# A nanobody against a LuxR family regulator

The starting design is a 120-residue nanobody modelled against a LuxR family transcriptional regulator from Geoalkalibacter. All structures and outcomes described here are computational predictions, untested by experiment.

Target, possibly a single domain: MKIKVLFADDHAVFHECVKALFSPEENIQVIATASDGRTAVRLARELKPDVIVMDLSMPVLNGIDATRQIIAENSAAKVLALSSHKDRKTILSALKAGARGYVVKDAAIAELLQAIEAVGSGRMYLSSHIIDQVIDSLLVGDEDPAREASPLDRLSAREREILQLLAEGRNAREVAKMLSVSPKTIESHRHNIMQKLGVESSSDLIRLAIREGLTTL

Starting nanobody: QVQLVESGGGMVQPGGSLRLSCAASGFTFSDNYMSWVRRAPGKGPEWVSIIGWDGSDTSYADSVKGRFTISRDNAKNTLYLQMNSLKPEDTALYYCATLTFERGKIKLHWGQGTQVTVSS

Predicted complex (target, then binder):
């Protein structure tokens, strides 16, 4: 039985490299690719892949928030985070969102294949160096759950999604169309987001979103 | 239900050795990373070592590298920590720990601990 993989990454070159590298593999089949987080969530729902390899830095809906949505709809979904980031905050955010593994993009292809197989079999995959950071974070978090709070944690999942789209340069009308709601609804959310974050201008809002890692523009 | 029971602690003089054991149950031991964590008097918890599910992929905190060796026996569902060249700063309550997924979220489990005291 081949492991059915959905690859979500916003780099078209990476999609072609992945298809070529996995073509000779007997155990892994790439059944779909996605170039943004909303498409990844939709394809995960429709295709029910065995493993979802999720780039964390994607337009429209970042990979951490996409992972949260996928897990909320299907707690048995198996997400392997793939990222250029090695920092503790990013790793922990992905795992708390429900990712079952984390691989850095500069890792050897053999490590990525091993991680897909481990996650596909129901195991967690983390390199030993990443796991030490995870355990340290969970030990502290268990004793001080308020520590490490981001201002973005005060936002709902919908508010974070809207903030990302606005920070990427879309106006309220464009966001309303993409999310199938009214522009009034988006303006109401924008107001609430600005109040919750304590920002007074659109440029401060965008800078905060980038600083907190919601998007990278 | 995850259960982790540590043993093998005690009092030892500086330079001495101890071997800690951890009996594990309530989960598939051979599918999980296993770790040792310690808590020194008046301090927060500190990660000590980790080992992959098949006994490979070991790592150690800088403070214990070269002195401590983590190992596991999957047939006996037991984790070990060999502690050599013990120092007074190694005095702590030592816990066995593992990570599981529960309802789609990662969770850390640890036991009650075993006391290691290093003093002259």
């Amino acid at each position: 039985m081949k492991i059915k993989v959905l690859f979500a990454d916003d780099h078209a070159v990476f999609h072609e490299c992945v298809k070529a590298l996995f073509s000779p593999e007997e155990n892994i089949q790439v059944i779909a690719t996605a170039s943004d987080g909303r498409t990844a969530v939709r394809l995960a729902r429709e295709l029910k892949p065995d493993v979802i390899v999720m780039d964390l830095s994607m337009p429209v809906l970042n990979g951490i928030d996409a992972t949260r949505q996928i897990i909320a709809e299907n707690s048995a979904a198996k997400v392997l985070a793939l990222s250029s980031h090695k920092d503790r905050k990013t790793i922990l955010s992905a795992l708390k969102a429900g990712a079952r593994g984390y691989v850095v993009k500069d890792a050897a292809i053999a490590e990525l294949l091993q991680a897909i197989e481990a996650v596909g079999s129901g195991r967690m995959y983390l390199s030993s160096h990443i796991i030490d950071q995870v355990i340290d974070s969970l030990l502290v978090g268990d004793e001080d759950p308020a520590r490490e709070a981001s201002p973005l944690d005060r936002l709902s999942a919908r508010e974070r999604e809207i903030l990302q789209l606005l920070a990427e340069g879309r106006n309220a009308r464009e966001v309303a169309k993409m999310l199938s709601v009214s522009p009034k609804t988006i303006e109401s959310h924008r107001h609430n987001i600005m109040q919750k974050l304590g920002v007074e201008s659109s440029s401060d809002l965008i800078r905060l979103a980038i600083r907190e890692g919601l998007t990278t523009l | 239900q995850v259960q982790l029971v540590e043993s093998g602690g005690g009092m030892v003089q500086p330079g001495g050795s101890l071997r800690l054991s951890c009996a594990a149950s309530g989960f598939t031991f051979s599918d999980n990373y296993m770790s040792w964590v310690r808590r020194a008097p008046g301090k927060g918890p500190e990660w000590v070592s980790i080992i992959g599910w098949d006994g490979s992929d070991t790592s150690y905190a800088d403070s214990v590298k070269g002195r401590f060796t983590i190992s596991r026996d999957n047939a006996k569902n037991t984790l070990y920590l060999q502690m050599n060249s013990l120092k007074p700063e190694d005095t702590a309550l030592y816990y066995c720990a593992t990570l599981t997924f529960e309802r789609g979220k990662i969770k850390l489990h640890w036991g009650q601990g075993t006391q290691v005291t290093v003093s002259s």

Residues are numbered sequentially along each chain, not by an antibody scheme.

The nanobody uses all three binding loops. In CDR1, Asp31 forms a salt bridge with target Arg123, and Tyr33 hydrogen-bonds to the backbone of target Leu126. In CDR2, Trp53 rests against target Ala118 and Arg123, while CDR3 gathers Leu99, Phe101 and Ile106 around target Met124. The binder's Leu108 and framework residues Val37, Pro45, Trp47 and Trp110 cover a helical stretch of the target that includes Ile135, Leu138 and Leu139.

Each candidate is made from the current lead, initially this design, and compared with it.

## 1. D31L

D31L is predicted to weaken binding, so the starting design remains the current lead. The binder's Asp31 lies against target Arg123 and pairs with its positive charge. Leucine is similar in shape but cannot form a salt bridge, a likely reason for the setback. The candidate cannot be placed reliably on the target, leaving its contacts unknown.

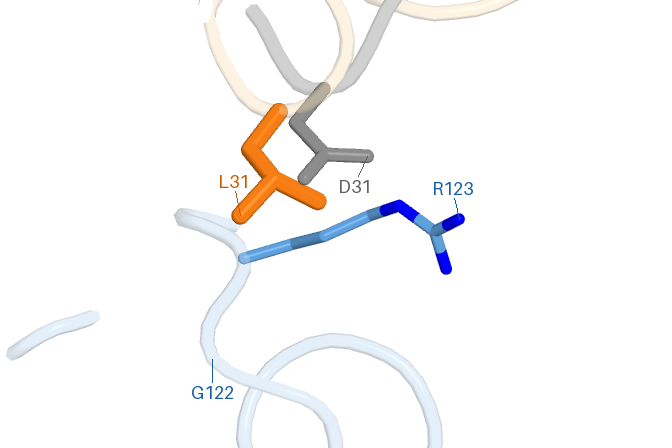
The D31L replacement beside target Gly122 and Arg123, with the old side chain gray, the new one orange and target residues blue. Throughout, dashed lines are the polar contacts of just the one model drawn; the text follows the consensus of the predictions, so the two can differ.

## 2. Y33W

Weaker binding is also predicted for Y33W, which is set aside. The binder's Tyr33 bonds to the backbone of target Leu126 and leans on target Ile131. Tryptophan remains aromatic but is larger and lacks the hydroxyl. It may be unable to reproduce that bond, though the modelled complex is too uncertain to show this.

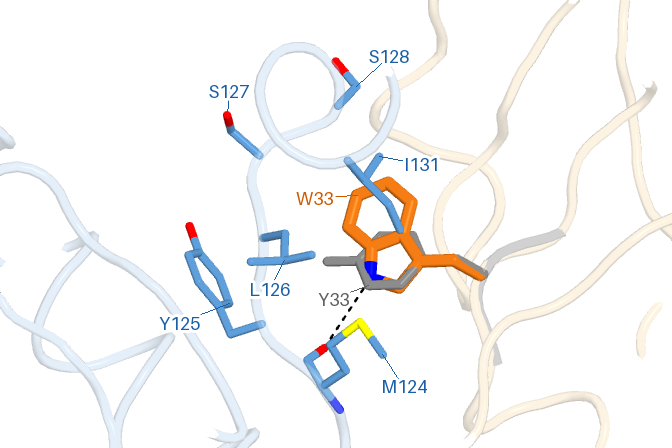
Y33W with target Met124 through Ser128 and Ile131.

## 3. W53D/L99F

The pair W53D/L99F is predicted to weaken binding greatly and is not kept. One replacement exchanges the broad ring covering target Ala118 and Arg123 for a short acid; the other adds bulk beside target Met124. No dependable binding arrangement emerges. Lost surface contact, crowding or both could be responsible.

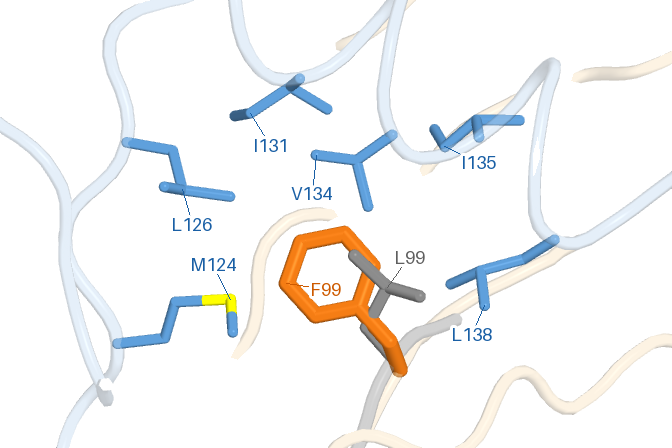
L99F among target Met124, Leu126, Ile131, Val134, Ile135 and Leu138.

## 4. F101Q

F101Q is predicted to strengthen binding, and this candidate becomes the current lead. The binder's Phe101 lies against target Ala99, Arg100 and Met124. Glutamine keeps the Met124 contact and adds hydrogen bonds to the target backbone at Leu95 and Ala99. This patch appears to reward an amide that can satisfy backbone groups, which a phenyl ring cannot do. Nearby, binder Leu99 gains contact with target Val134, while binder Ile106 leaves target Met124.

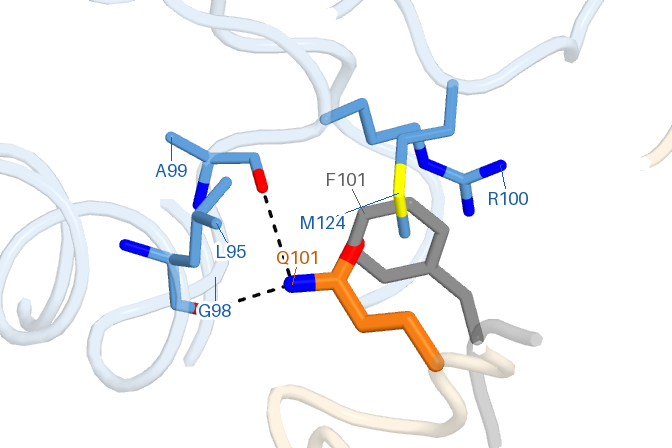
F101Q beside target Leu95, Gly98, Ala99, Arg100 and Met124.

## 5. Y33M/D57E

Together, Y33M and D57E are predicted to weaken binding, and neither is carried forward. Methionine still meets target Ile131 but gives up tyrosine's contacts with target Tyr125 and Leu126, including the backbone hydrogen bond. Glutamate bonds to the backbone and side chain of target Ser128, which the shorter aspartate only grazes. Binder Leu99 also loses target Val134 and Ile135. The new bonds apparently do not repay these losses.

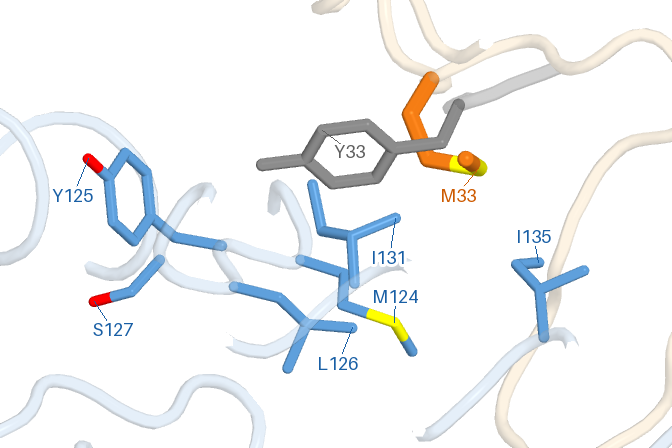
Y33M with target Met124 through Ser127, Ile131 and Ile135.

## 6. Y33F

Y33F is predicted to weaken binding, leaving the current lead in place. Phenylalanine keeps a ring against target Leu126 and Ile131, but the backbone hydrogen bond and the contact with target Tyr125 disappear. Binder Asp57 gains a bond to the backbone of target Ser128, while binder Leu99 parts from target Val134 and Ile135. Since only the hydroxyl is removed, this comparison points to its hydrogen bond as important.

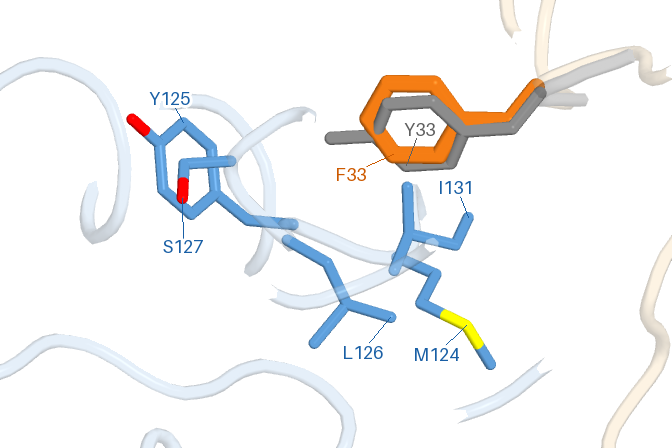
Y33F beside target Met124 through Ser127 and Ile131.

## 7. D31T/W53K

With D31T/W53K, predicted binding weakens sharply, and the candidate is dropped. In the current lead, binder Asp31 and Trp53 both engage target Arg123, with the tryptophan also spanning target Ala118 and Tyr125. The replacements remove a complementary charge and exchange the ring for a positive side chain. Repulsion from the arginine is plausible, but there is no trustworthy structure to confirm it or to divide the blame.

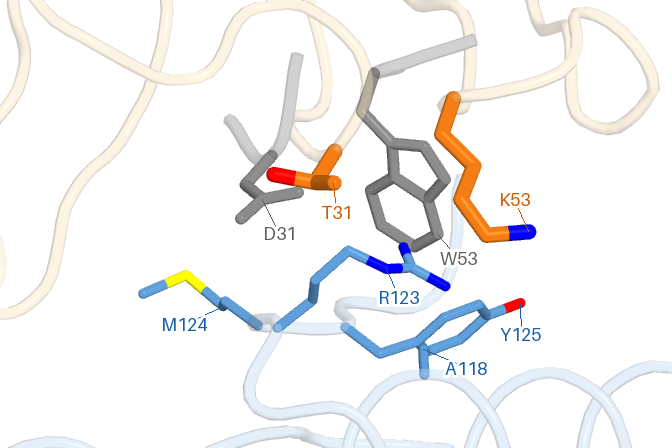
W53K and D31T with target Ala118, Arg123, Met124 and Tyr125.

## 8. Y33S

The replacement Y33S is predicted to weaken binding and is not retained. Serine only brushes target Ile131 and makes no bond to target Leu126. Binder Ile50 and Asp57 pick up contacts with target Ser128, while binder Ile50 and Leu99 lose target Ile135. A hydroxyl alone seems insufficient: it probably needs tyrosine's ring to carry it to the target backbone.

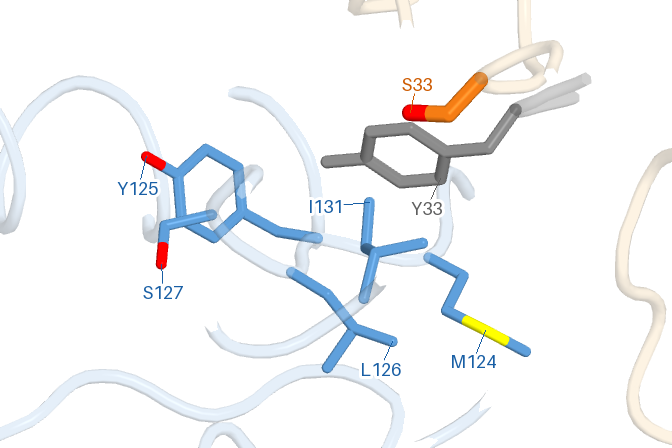
Y33S near target Met124 through Ser127 and Ile131.

## 9. Q101S

Predicted binding weakens with Q101S, so glutamine stays. Its hydrogen bonds to the target backbone at Leu95 and Ala99 vanish, and serine makes only glancing contact with target Arg100 and Met124. Taken with the phenylalanine result, this suggests that the position needs reach as well as polarity.

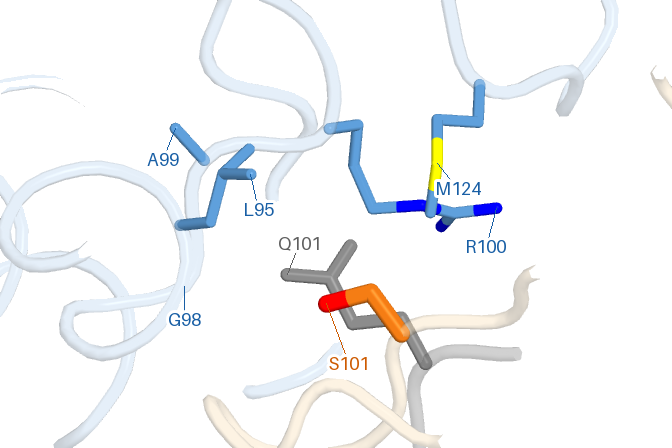
Q101S with target Leu95, Gly98, Ala99, Arg100 and Met124.

## 10. L108D

L108D is predicted to weaken binding, and the current lead stands. The binder's leucine nestles against target Leu138 and Leu139, whereas aspartate retains only Leu139. Binder Leu99 now reaches both leucines, but binder Val37 and Pro45 lose target Leu139, and binder Tyr33 loses target Ile131. A likely cost is stripping water from a charged group on a nonpolar surface.

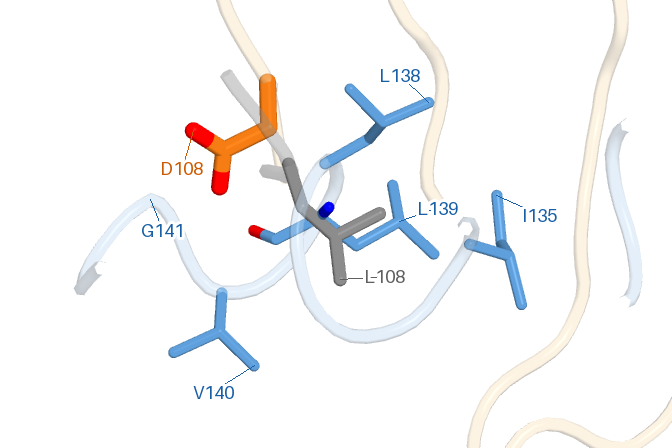
L108D beside target Ile135 and Leu138 through Gly141.

## 11. L108W

Much weaker binding is predicted for L108W, which is discarded. Leucine fits against target Leu138 and Leu139, but the tryptophan candidate has no well-defined position on the target. Hydrophobicity alone does not appear to suffice here, and the indole may be too large for the space beside the helix.

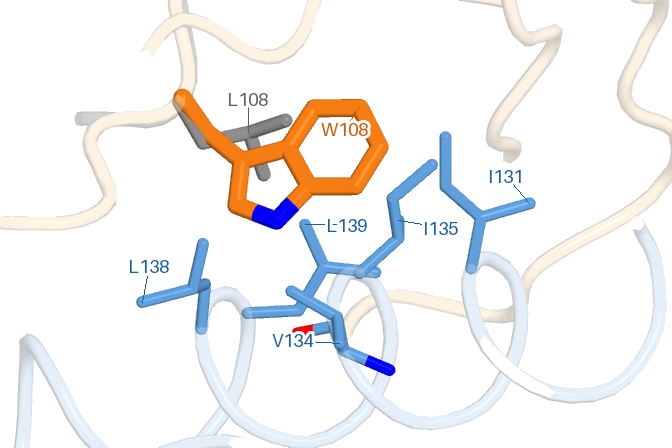
L108W, laid onto the earlier design's pose, with target Ile131, Val134, Ile135, Leu138 and Leu139.

## 12. D57I/L99Y

D57I/L99Y is predicted to weaken binding severely and goes no further. In the current lead, binder Asp57 scarcely reaches target Ser128, whereas binder Leu99 sits among target Ile131, Val134 and Ile135. A larger, polar-tipped tyrosine could disrupt that nonpolar cluster. The new complex is unreliable, however, and a contribution from the isoleucine cannot be excluded.

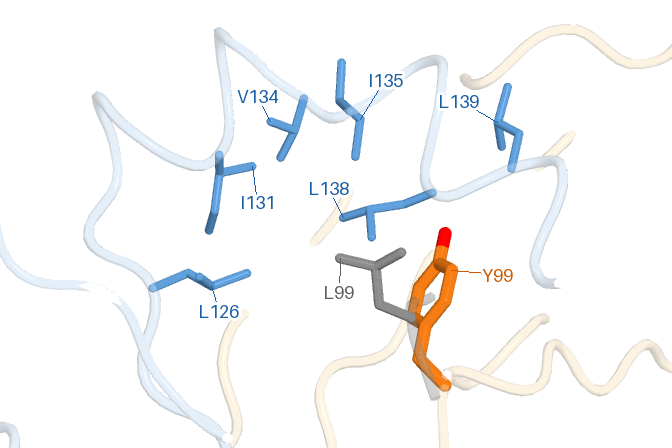
L99Y among target Leu126, Ile131, Val134, Ile135, Leu138 and Leu139.

## 13. L108T

L108T is predicted to strengthen binding and joins F101Q in the current lead. Threonine keeps contact with target Leu139 and trades leucine's nonpolar contact with target Leu138 for a hydrogen bond to its backbone. Being small, neutral and partly nonpolar, it may avoid the difficulties of both aspartate and tryptophan.

Elsewhere, binder Tyr33 and Trp53 engage target Met124, the latter through a backbone hydrogen bond, and binder Pro45 shifts from target Leu139 to Val140. Binder Trp47 and Leu99 lose target Asp132 and Val134, respectively, so the effect may extend beyond the replaced residue.

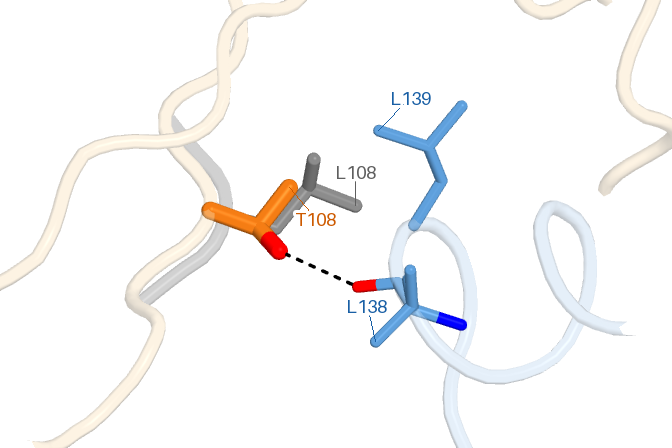
L108T beside target Leu138 and Leu139, with the old binder laid onto the new pose.

## 14. Y33F/S59M

For Y33F/S59M, the prediction is far weaker binding, and the current lead is unchanged. Each replacement removes a hydroxyl from a hydrogen-bonding residue: binder Tyr33 bonds to the backbone of target Leu126, and binder Ser59 to target Asp132. No convincing complex results. Y33F alone costs less in an earlier lead, suggesting that S59M adds to the damage, although the backgrounds differ.

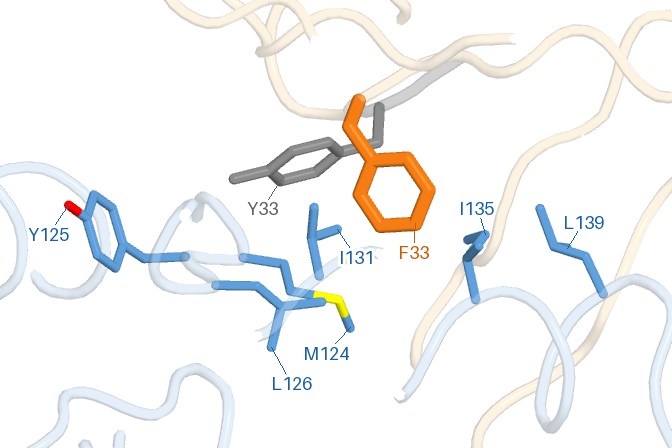
Y33F with target Met124, Tyr125, Leu126, Ile131, Ile135 and Leu139.

## 15. W53R/T108L

The combination W53R/T108L is predicted to weaken binding greatly and is rejected. Binder Arg53 preserves the bond to the backbone of target Met124, but loses target Ala118 and brings a positive charge close to target Arg123. The salt bridge from binder Asp31 breaks, and binder Tyr33 no longer rests against target Met124 and Leu126.

The restored binder Leu108 covers target Leu138 and Leu139 without threonine's hydrogen bond. Charge repulsion is a plausible main cause, though undoing a favorable replacement may also contribute.

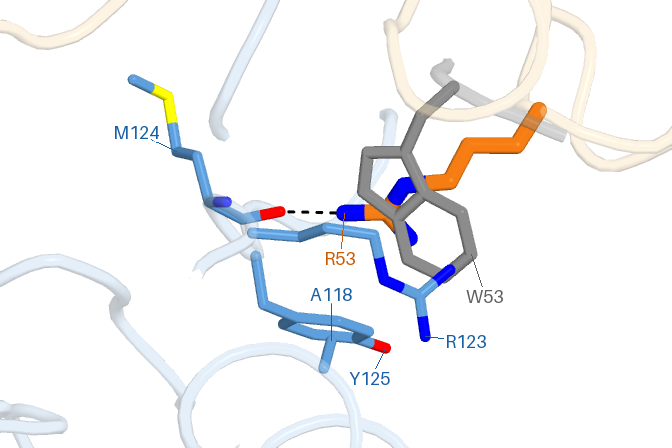
W53R beside target Ala118, Arg123, Met124 and Tyr125.

## 16. G52N/T108L

G52N/T108L is predicted to strengthen binding, and both replacements enter the current lead. Binder Leu108 again exchanges threonine's backbone bond for nonpolar contact with target Leu138 and Leu139. Binder Pro45 returns to target Leu139, and binder Trp47 regains target Asp132 and hydrogen-bonds to target Asp136. Binder Tyr33 and Trp53 release target Met124.

This candidate differs from candidate 4 only by G52N, yet surpasses the threonine design that displaced it, implying that asparagine helps. Neither glycine nor asparagine makes steady contact with the target here, so direct contacts do not explain the benefit. An influence on the shape of CDR2 is one possibility.

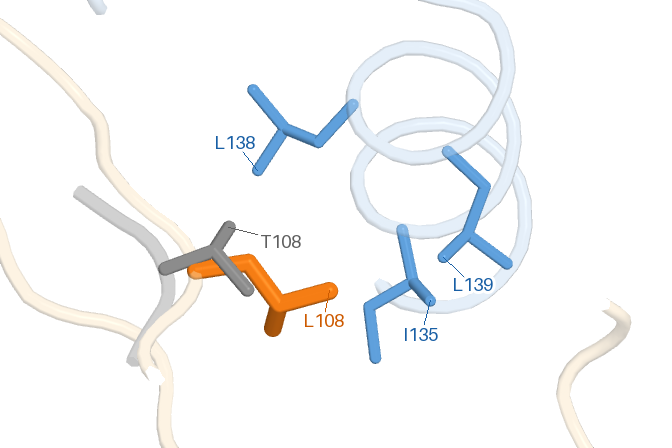
T108L with target Ile135, Leu138 and Leu139, the old binder laid onto the new pose.

## 17. D31N

D31N leaves predicted binding essentially unchanged, and the current lead keeps aspartate. Asparagine stays against target Arg123, with a hydrogen bond in place of the salt bridge. Considered alongside the earlier leucine replacement, this suggests that a polar partner for the arginine matters more than a full negative charge.

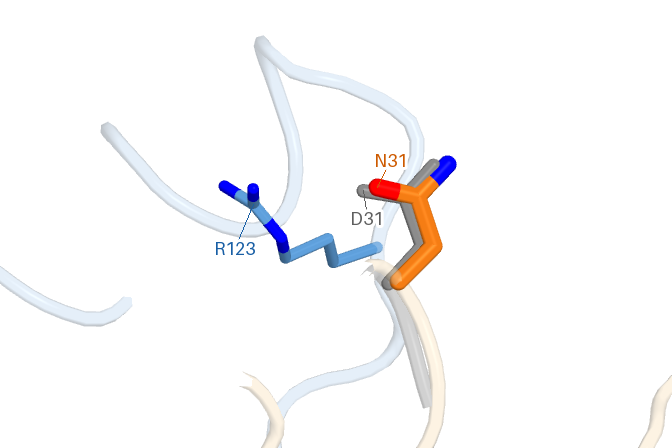
D31N beside target Arg123.

## The resulting design

The best design overall is candidate 16: QVQLVESGGGMVQPGGSLRLSCAASGFTFSDNYMSWVRRAPGKGPEWVSIINWDGSDTSYADSVKGRFTISRDNAKNTLYLQMNSLKPEDTALYYCATLTQERGKIKLHWGQGTQVTVSS

It differs from the start by G52N/F101Q, with binder position 108 back at leucine. Its binding is predicted to be much stronger than that of the starting design, and confidence in the modelled interface is moderate.

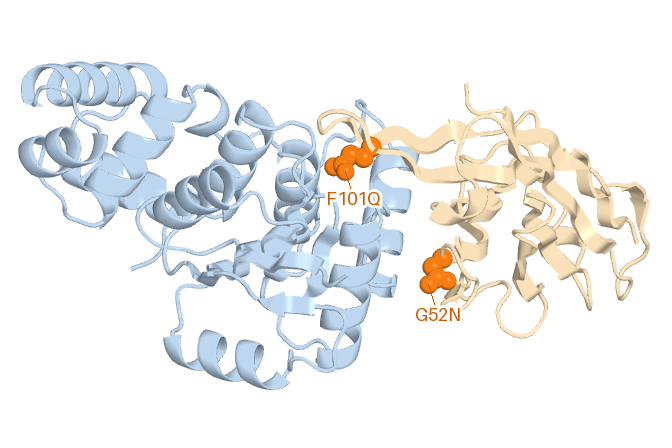
The whole final complex, with the target pale blue, the binder pale orange and side chains that differ from the start as orange spheres.

## What the target wants from a binder

The predictions favor side chains that can reach the target's backbone and hydrogen-bond to it. Binder Tyr33 serves target Leu126, and binder Gln101 serves target Leu95 and Ala99. At both positions, the short serine and the nonpolar phenylalanine fare worse.

Around target Arg123, they favor a hydrogen-bond acceptor at binder position 31, either aspartate or asparagine, with tryptophan retained at 53. Every candidate with a charge at 53 fares much worse, although each carries a second replacement. Asparagine at binder position 52 appears to help indirectly.

Along the target surface from Ile131 to Leu139, the preferred partners are largely nonpolar: binder Ile50, Leu99, Ile106 and Leu108, supported by framework Val37, Pro45, Trp47 and Trp110. Binder position 108 suits a neutral side chain of modest size; threonine outperforms leucine alongside Gly52 but is untested with Asn52. The predictions argue against an acid or a bulky ring at 108 and, less directly because the evidence comes from paired replacements, against an aromatic ring at 99 or the loss of the hydroxyl at 59.